# Shaping an antibody Fv against a DUF3303 domain

The target was a DUF3303 domain-containing protein from a Chloroflexota bacterium, and the binder was an antibody Fv. All structures here were modelled, and every judgment of binding came from a computed rating of the interface rather than a measurement.

Target sequence: MLFHITHRHNWETCPLNSDDPAGQVGDMKAVVEGNDQVTVLGSWMDAPAHKGYMIIEADNAAAIMTLCMPLVALGEMEVVPVSEFGEISDAALAAISGQ

Starting design: VH: QVQLTESGPGLVAPSQSLSITCTVSGFSLSLYSVHWVRQPPGKGLEWLVVIKWDDGKVYNSALKSRLSISKDNSKSQVFLKMNSLQTDDTAMYYCARLLGPVYWGQGTTLTVSS VL: DIELTQSPATLSVTPGDSVSLSCRASQSINYNLHWYQQKSHESPRLLIKYVLVLDSGIPSRFSGSGSGTDFTLSINSVETEDFGMYFCQQSFSRRRTFGGGTKLEIK

Here is the predicted structure of the unmutated complex.
């Protein structure tokens, strides 16, 4: 399954303003690398807004939570199941046609 | 390869001062914080102090009157000093990087005895 | 000053048993709790970071749980190399603290 992840923190919890910025970034790089249960397909930062975005592939929510704990410890994380546009549009057209 | 190596005097008399050096390799002290942790024989771990990447320092509140820490980024060395040593300061002293990833030195033994 | 209280102090088990070690914080530390193993005459080794995340190379028989003030390290089917000391450590405060440790020993 595909998931869109939004992560945000604030100025108090920002890794670059922490006691150990390079270490915090190191922990975040480990998240972006993924693991055997979670494949990270892409990762992007809106650094001025203190937000990060990921597209991931995983089979269960526990695996996502475990991988992303370094982000959860810094702030809020939203996990939204998503599908590729083609899959959704094809299913929608089939449903409309009722055939 | 990240390594941290402690070196110190081994044996020190009571009331004297401890000076221990942590020599690091594989990372820059201008980017990473280094911590000191000690362990008395047969006992638990006690966090002592951190010197941060920006030279900021945070001390164990019970020991801060006796501790000082400094570093030389160009030599990749962190220096710990502890004054007014007593026999209960006898311990293994470790330097460590505690974040992203975590690395510990092998430790150096300090014995405080007459 | 955030105190971490570990229990039990000693846990005697037979290889193959499953065990749980407890760590309780004096105030909420969110998910900023890490677990270390220390064998005789060795430096501490990180097992689990941020309550749940196994460090690289750590066997899957280790797992963690909890949040806030109550945390657990679990070992499913203890192996002979698992005997030693276990410490929890918090990173919520700039002043780090360690728990007093739990000794895992052979029965």
């Amino acid at each position: 399954m595909l998931f869109h992840i939004t992560h945000r923190h604030n100025w108090e919890t920002c890794p670059l303003n922490s006691d150990d910025p390079a270490g915090q970034v190191g922990d975040m790089k480990a998240v972006v690398e993924g693991n055997d249960q979670v494949t990270v397909l892409g990762s992007w930062m809106d650094a001025p807004a203190h937000k990060g975005y990921m597209i991931i592939e995983a089979d269960n929510a526990a695996a996502i939570m475990t991988l992303c704990m370094p982000l959860v410890a810094l702030g809020e994380m939203e996990v939204v199941p998503v599908s590729e546009f083609g899959e959704i549009s094809d299913a929608a057209l089939a449903a409309i046609s009722g055939q | 390869q990240v390594q941290l190596t402690e070196s110190g005097p081994g044996l020190v008399a009571p009331s004297q001062s401890l000076s221990i050096t942590c020599t690091v390799s594989g990372f820059s002290l201008s980017l990473y914080s280094v911590h000191w942790v000690r362990q008395p024989p047969g006992k638990g771990l006690e966090w002592l102090v951190v010197i941060k990447w920006d030279d900021g320092k945070v001390y164990n509140s019970a020991l801060k009157s006796r501790l000082s820490i400094s570093k030389d980024n160009s030599k990749s060395q962190v220096f710990l000093k502890m004054n007014s040593l007593q026999t209960d300061d006898t311990a293994m002293y470790y330097c460590a990087r505690l974040l992203g990833p975590v690395y510990w030195g092998q430790g150096t033994t300090l014995t405080v005895s007459s | 000053d955030i105190e971490l209280t570990q229990s039990p102090a000693t846990l005697s088990v037979t290889p193959g048993d499953s065990v749980s070690l407890s760590c309780r914080a004096s105030q909420s530390i969110n998910y900023n709790l890490h677990w270390y193993q220390q064998k005789s005459h060795e430096s501490p080794r990180l097992l689990i970071k941020y309550v749940l995340v196994l460090d690289s190379g750590i066997p899957s028989r280790f797992s963690g749980s909890g949040s806030g003030t109550d945390f657990t390290l679990s070992i499913n089917s203890v192996e002979t190399e698992d005997f030693g000391m276990y410490f929890c450590q918090q990173s919520f405060s700039r002043r780090r603290t360690f728990g007093g440790g739990t000794k895992l020993e052979i029965k």

Residues are numbered sequentially along each chain, not by an antibody scheme, and any residue without a heavy-chain or light-chain label is the target's.

The starting design straddled two patches. The heavy chain covered an acidic loop carrying Asp19 and Asp20, and the helix that followed from Pro21. The light chain lay against a largely nonpolar helical face containing Met69, Pro70, Val72 and Ala73. Both chains met at Asp27, which bonded to the heavy-chain Gly100 backbone and to light-chain Lys49 and Tyr50.

Each mutant was compared with the reference, meaning the best design up to that point.

## The heavy-chain loops and the Asp27 junction

Heavy-chain Trp53Val, Leu99Tyr and Gly100His together scored below the starting design. Heavy-chain Trp53 had rested on Pro21, while heavy-chain Leu99 lay against Asp20, Gly23, Gln24 and Asp27. No reliable pose emerged for the mutant, but two rings in CDR-H3 may have crowded a loop that ran close to the helix.

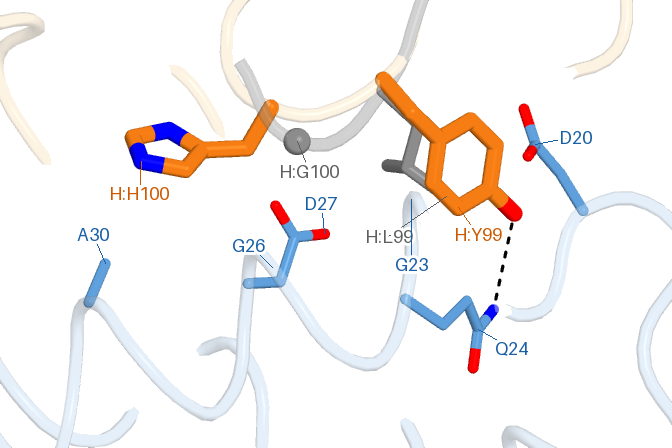
Heavy-chain Leu99Tyr and Gly100His near Asp20, Gly23, Gln24 and Asp27, with old side chains gray, new ones orange and target residues blue. Dashes in these pictures mark polar contacts in a single prediction; a bond that most other predictions lack is treated as absent in the text.

Predicted affinity decreased with heavy-chain Leu31Val and Ser33Gln plus light-chain Asn32Asp. Heavy-chain Ser33 had hydrogen-bonded to the Asp19 backbone and touched Asp20, whereas the other two residues only grazed the target. The mutant's placement was uncertain, though glutamine may have been too long for so close an approach.

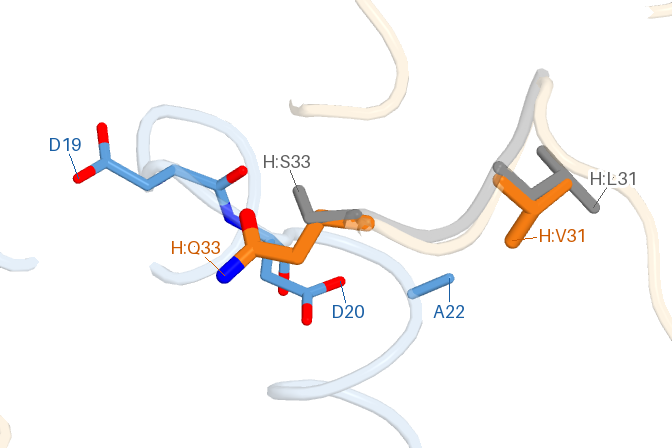
Heavy-chain Ser33Gln and Leu31Val near Asp19, Asp20 and Ala22, laid onto the earlier design's pose.

A mutant combining heavy-chain Lys52Tyr with light-chain Asn30Ile and Val53Ile scored below the reference. Light-chain Asn30 had brushed Ala73, and light-chain Val53 had touched Met69. The new pose was unresolved, but tyrosine could not have replaced the salt bridge from heavy-chain Lys52 to Asp19, a plausible cost.

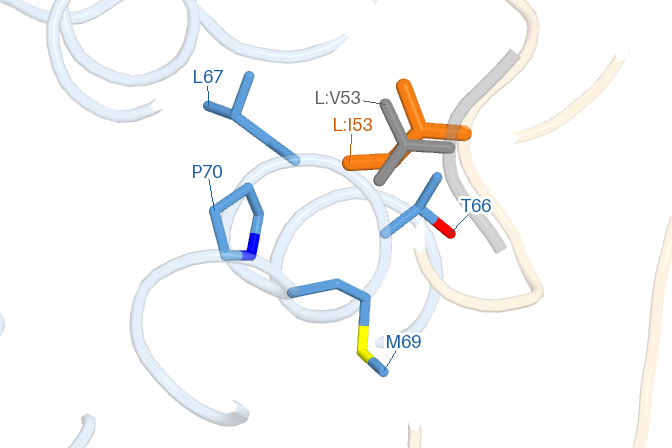
Light-chain Val53Ile beside Thr66, Leu67, Met69 and Pro70.

Pairing heavy-chain Trp53Ile with Gly100His also lowered predicted affinity, and left no trustworthy pose. As in the first mutant, a branched side chain replaced the ring on Pro21, and histidine replaced the glycine whose backbone reached Asp27. Either change could have been responsible.

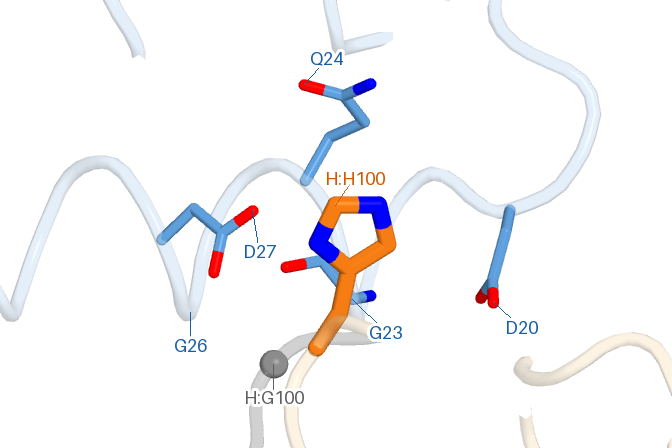
Heavy-chain Gly100His beside Gly23, Gln24, Gly26 and Asp27.

Light-chain Lys49Ile, Tyr50Phe and Arg96Lys scored below the reference. Light-chain Arg96 had only skimmed Asp19, but the other mutations removed the charge and the hydroxyl that bonded to Asp27. Although the complex could not be modelled with confidence, a carboxylate surrounded by nonpolar groups would be expected to be costly.

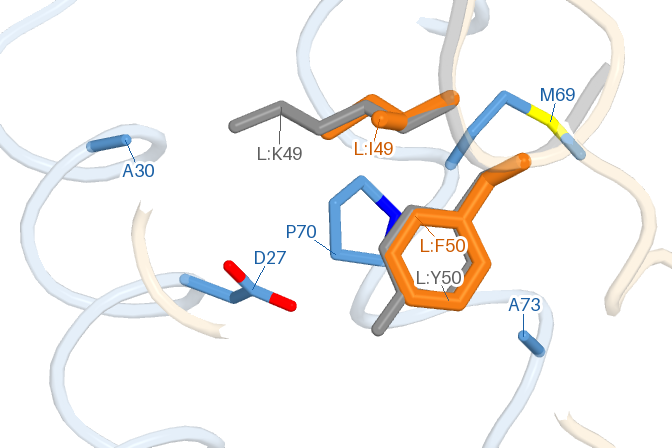
Light-chain Tyr50Phe and Lys49Ile near Asp27, Met69, Pro70 and Ala73.

With heavy-chain Ser33Ala, Trp53His and Pro101Asp, predicted affinity increased, and this mutant became the reference. Heavy-chain Ala33 gave up the serine's bond to Asp19 but bonded to Asp20 through its own backbone. Heavy-chain His53 kept a ring against Pro21, and heavy-chain position 101 made no lasting contact before or after.

Nearby, heavy-chain Gly100 gained a backbone-to-backbone hydrogen bond with Gly23, while heavy-chain Leu99 lost touch with Asp27. Smaller side chains may have let the main chains settle together, although no single mutation could be credited.

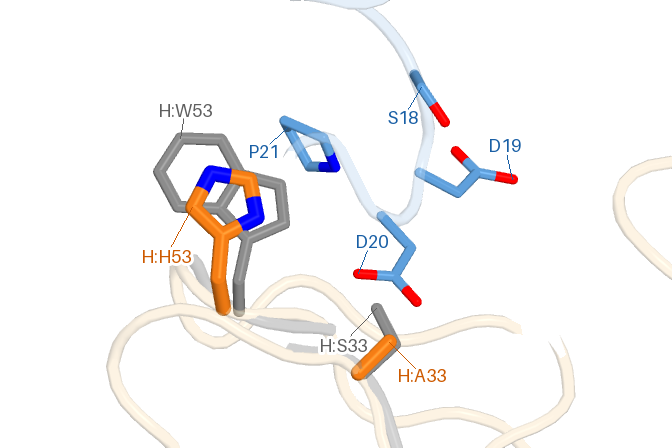
Heavy-chain Trp53His and Ser33Ala beside Ser18, Asp19, Asp20 and Pro21.

## The helix from Ala22 to Asp27

Heavy-chain Tyr32Leu with light-chain Asn32Asp scored far below the new reference, with no dependable pose. Heavy-chain Tyr32 had covered Ala22 and Gly23, a flat patch that probably suited a ring better than a branched chain. The light-chain mutation, near Ala73, also added negative charge facing an already acidic target.

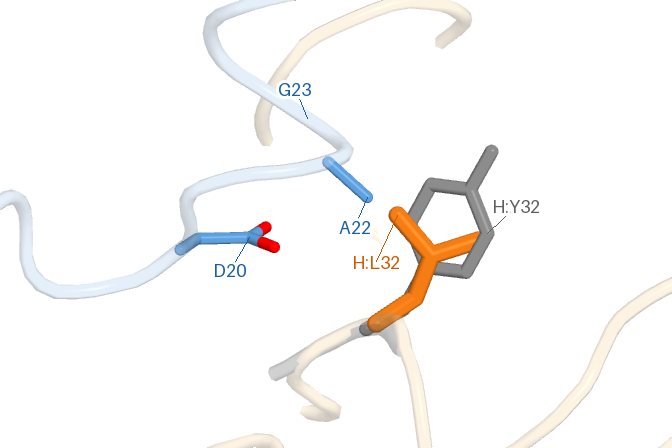
Heavy-chain Tyr32Leu beside Asp20, Ala22 and Gly23.

Predicted affinity fell sharply with heavy-chain Tyr32Phe and light-chain Tyr31Arg. The first kept the ring over Ala22 and Gly23 but dropped its hydroxyl. The second put a charge where tyrosine had lain on nonpolar Met69 and Val72. That mismatch may have mattered, but the pose was too uncertain to apportion the loss.

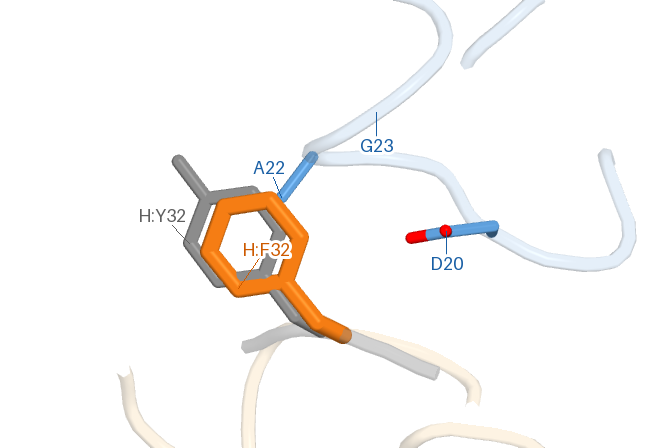
Heavy-chain Tyr32Phe near Asp20, Ala22 and Gly23.

The combination of heavy-chain Leu31Gly and Tyr32Asp with light-chain Arg96Val scored well below the reference. It stripped side-chain cover from Ala22 and Gly23, brought a carboxylate near Asp20 and removed a positive charge near Asp19. No firm pose was found, so charge repulsion remained only a possible explanation.

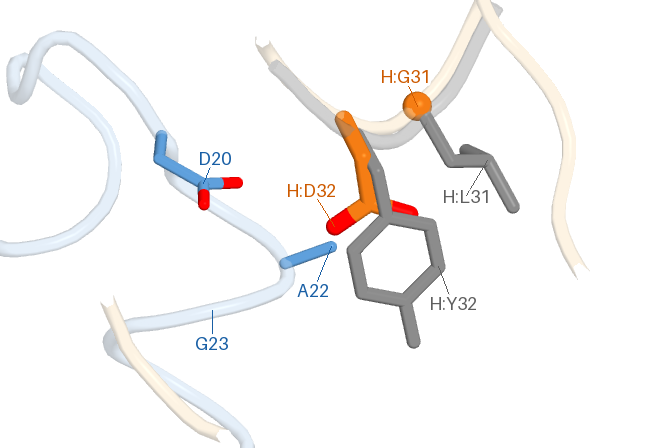
Heavy-chain Tyr32Asp and Leu31Gly near Asp20, Ala22 and Gly23.

A large decrease in predicted affinity followed heavy-chain Tyr32Asn and Gly100Asn with light-chain Tyr50Lys, and the binder could not be placed reliably. In the reference, light-chain Tyr50 hydrogen-bonded to Gln24 and Asp27 while its ring lay against Met69, Pro70 and Ala73. Lysine could in principle pair with Asp27 but offered no such flat face, and both heavy-chain mutations altered residues touching Gly23.

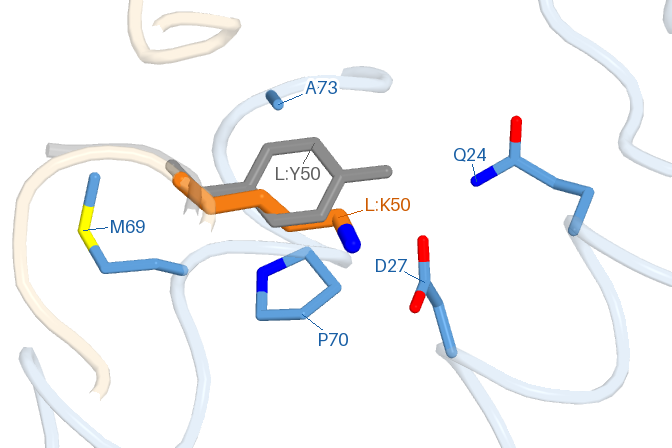
Light-chain Tyr50Lys near Gln24, Asp27, Met69, Pro70 and Ala73, laid onto the earlier design's pose.

Heavy-chain Gly100Ile with light-chain Tyr50Asp and Arg94Lys likewise scored far below the reference. Lysine kept the charge with which light-chain Arg94 had paired with Asp19. The other mutations put bulk at the backbone contact with Gly23 and an acid beside Asp27. These seemed the likelier causes, though the pose was undetermined.

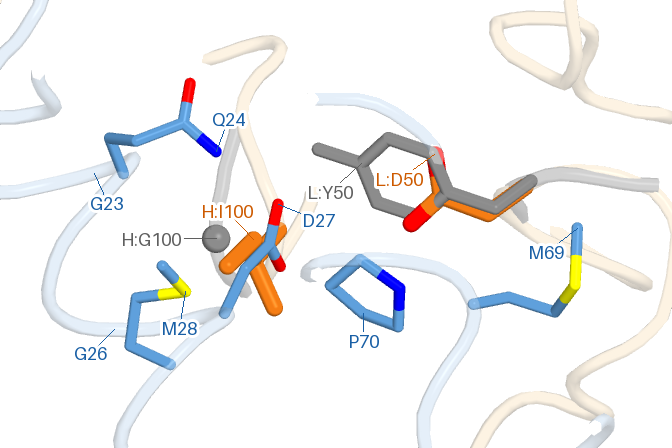
Light-chain Tyr50Asp and heavy-chain Gly100Ile near Gly23, Gln24, Asp27 and Met69, laid onto the earlier design's pose.

## The Asp19 loop and the Met69 face

Heavy-chain Lys52Arg and Asp54Asn with light-chain Asn32Phe scored about level with the reference, which was retained. Heavy-chain Arg52 preserved the salt bridge to Asp19, and heavy-chain position 54 stayed out of steady contact. Light-chain Phe32 settled on Ala73 and Leu74, and light-chain Arg96 gained a salt bridge to Asp19. The contacts did not explain why these additions brought no net benefit.

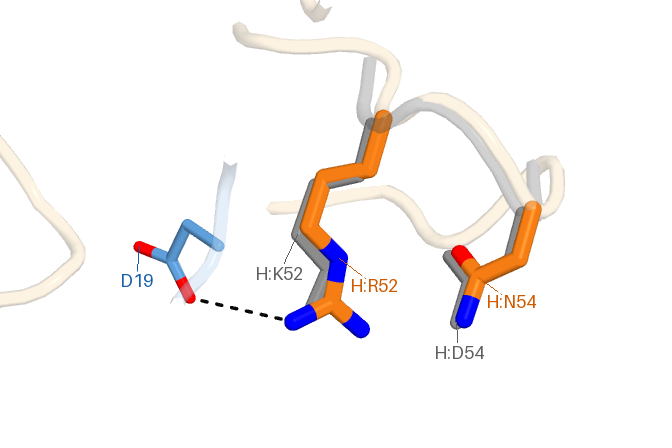
Heavy-chain Lys52Arg and Asp54Asn near Asp19.

Heavy-chain Lys52Arg paired with light-chain Tyr31Gly scored above the reference and replaced it. This time heavy-chain Arg52 traded the salt bridge for a hydrogen bond to the Ser18 backbone, while still lying against Asp19. Light-chain Gly31 merely brushed Met69 and Ala73, giving up the tyrosine's cover of Met69 and Val72.

However, light-chain Asn30 now bonded to the Ala73 backbone, and light-chain Val51 took over from light-chain Val53 on Met69. Removing the ring may have let CDR-L1 approach the end of the helix. The arginine had also been in the preceding, neutral mutant, which pointed toward the glycine without isolating it.

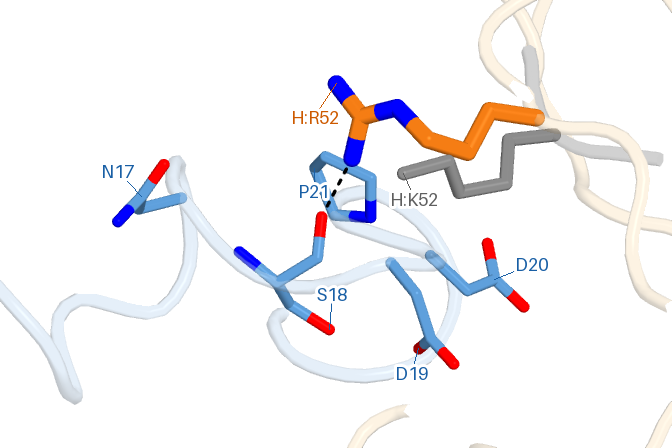
Heavy-chain Lys52Arg beside Asn17, Ser18, Asp19, Asp20 and Pro21.

Predicted affinity decreased steeply with heavy-chain Ala33Asn and light-chain Tyr50His and Arg96Lys. Light-chain His50 still touched Asp27, Met69 and Pro70, but lost Ala73 and the hydrogen bonds to Gln24 and Asp27, probably for lack of reach. Heavy-chain Asn33 bonded to the Asp19 backbone in place of the bond to Asp20, and heavy-chain Arg52 let go of Ser18. Light-chain Lys96 kept the salt bridge to Asp19, making it the least obvious suspect.

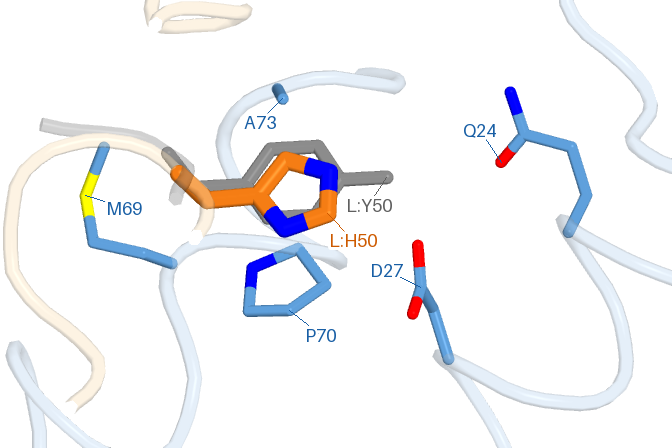
Light-chain Tyr50His beside Gln24, Asp27, Met69, Pro70 and Ala73.

The mutant carrying heavy-chain Ala33Phe and Gly100Ser with light-chain Leu52Val scored below the reference, and its pose shifted. Heavy-chain Phe33 moved from Asp20 onto Ser18 and Asp19, heavy-chain Ser100 hydrogen-bonded to Gly23 and Asp27, and the shorter light-chain Val52 no longer reached Met65.

Heavy-chain His35 gained a bond to Asp19, but heavy-chain Arg52 lost both Ser18 and Asp19, and heavy-chain Tyr32 slid from Ala22 toward Asp20 and Pro21. The added bulk apparently created new contacts at the expense of the existing fit.

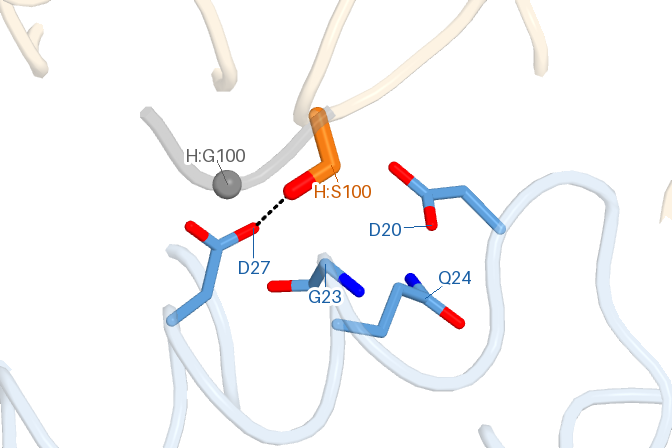
Heavy-chain Gly100Ser near Asp20, Gly23, Gln24 and Asp27.

## The rim around Asn17 and Ala73

Heavy-chain Leu31Ile with light-chain Asp55Glu and Arg94Lys increased predicted affinity, giving a new reference. Heavy-chain Ile31 grazed Asp20 and Ala22 as leucine had, and light-chain position 55 remained without a steady partner. Light-chain Lys94 kept the hydrogen bond to the Asn17 backbone but no longer touched Asp19, while heavy-chain Arg52 gained contact with Pro21. These small differences did not clearly account for the gain.

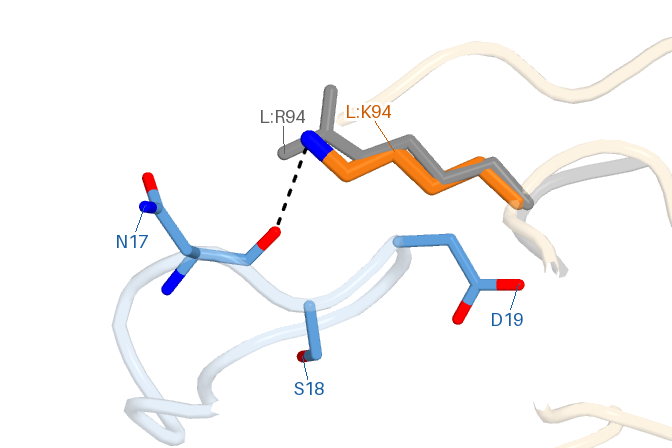
Light-chain Arg94Lys beside Asn17, Ser18 and Asp19.

Heavy-chain Gly100Asn with light-chain Asn30Tyr and Asn32Met scored far below that reference. Light-chain Tyr30 reached Asn10, Thr13 and Gly75, and light-chain Met32 lay on Ala73 and Leu74, but the asparagines' hydrogen bonds to the Val72 and Ala73 backbone were gone. Heavy-chain Asn100 pressed on Gly23 and Gly26 without the glycine's backbone bonds, and light-chain Lys49 lost its salt bridge to Asp27. New contacts at the rim, including a backbone bond from light-chain Gly31 to Ala73, seemingly could not repay these losses.

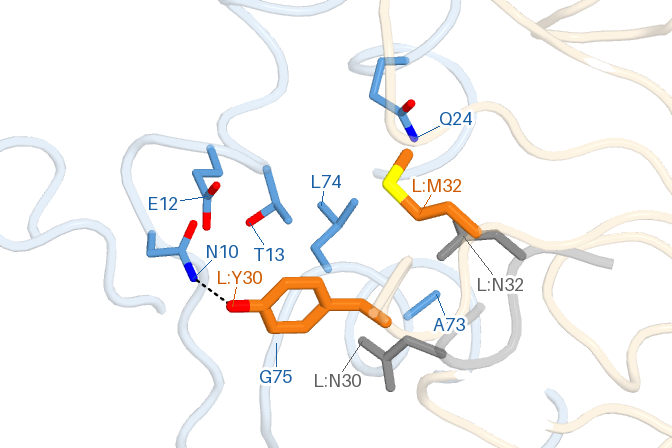
Light-chain Asn30Tyr and Asn32Met near Asn10, Thr13, Ala73, Leu74 and Gly75.

Predicted affinity decreased with heavy-chain Tyr32Arg and Gly100Asn plus light-chain Asn32His. Heavy-chain Arg32 exchanged contact with Ala22 for a salt bridge to Asp20, and light-chain His32 preserved the bond to the Ala73 backbone. Heavy-chain Asn100 bonded to Asp27 but lacked the backbone link to Gly23. Heavy-chain Ala33 also lost its bond to Asp20, and heavy-chain Arg52 lost Ser18 and Pro21, suggesting that the longer side chains had loosened the fit.

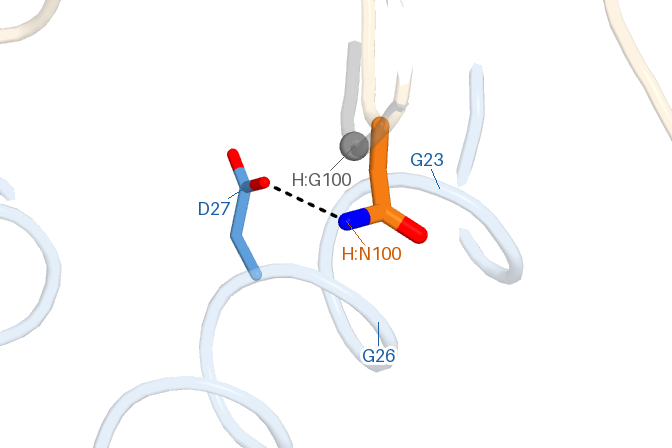
Heavy-chain Gly100Asn beside Gly23, Gly26 and Asp27.

## The resulting interface

The best design overall carried heavy-chain Leu31Ile, Ser33Ala, Lys52Arg, Trp53His and Pro101Asp, with light-chain Tyr31Gly, Asp55Glu and Arg94Lys. It scored far above the starting design, and its interface was predicted with confidence.

Final design: VH: QVQLTESGPGLVAPSQSLSITCTVSGFSLSIYAVHWVRQPPGKGLEWLVVIRHDDGKVYNSALKSRLSISKDNSKSQVFLKMNSLQTDDTAMYYCARLLGDVYWGQGTTLTVSS VL: DIELTQSPATLSVTPGDSVSLSCRASQSINGNLHWYQQKSHESPRLLIKYVLVLESGIPSRFSGSGSGTDFTLSINSVETEDFGMYFCQQSFSKRRTFGGGTKLEIK

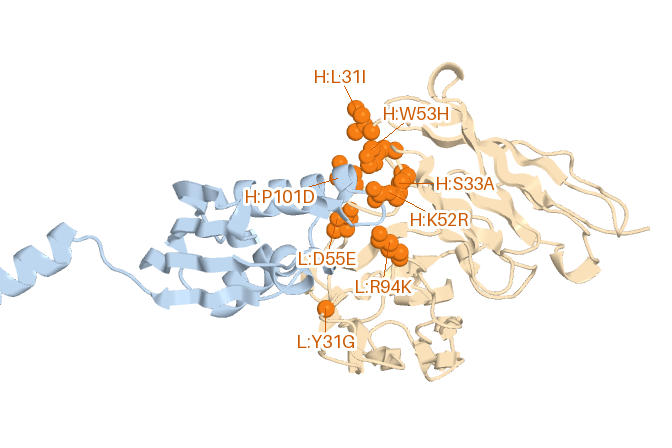
The whole final complex, with the target pale blue, the binder pale orange and side chains that differ from the start shown as orange spheres.

The predictions favored a close fit around Asp27, with glycine at heavy-chain 100 bonding to Gly23 and Asp27, leucine beside it at 99, and lysine at light-chain 49 supplying a salt bridge. Light-chain Tyr50 joined the two patches, offering a hydroxyl to Gln24 and Asp27 and a ring to Met69, Pro70 and Ala73.

Around the acidic loop, they favored a small residue at heavy-chain 33 and positive side chains at heavy-chain 52 and light-chain 94 and 96, which engaged the target's backbone as well as Asp19. Heavy-chain Tyr32 and His53 supplied rings for Ala22 and Pro21. On the other helix, the preferred arrangement had nonpolar light-chain Val51 and Leu52 on Met69, and light-chain Gly31 between asparagines that bonded to the backbone at Val72 and Ala73.

The predictions argued against any side chain at heavy-chain 100, bulk at heavy-chain 33, new acids facing the target's aspartates, and replacing heavy-chain Tyr32 or light-chain Tyr50. Because mutations always came in groups, these were patterns rather than isolated effects. Overall, the models favored keeping close backbone hydrogen bonds over adding contacts with larger side chains.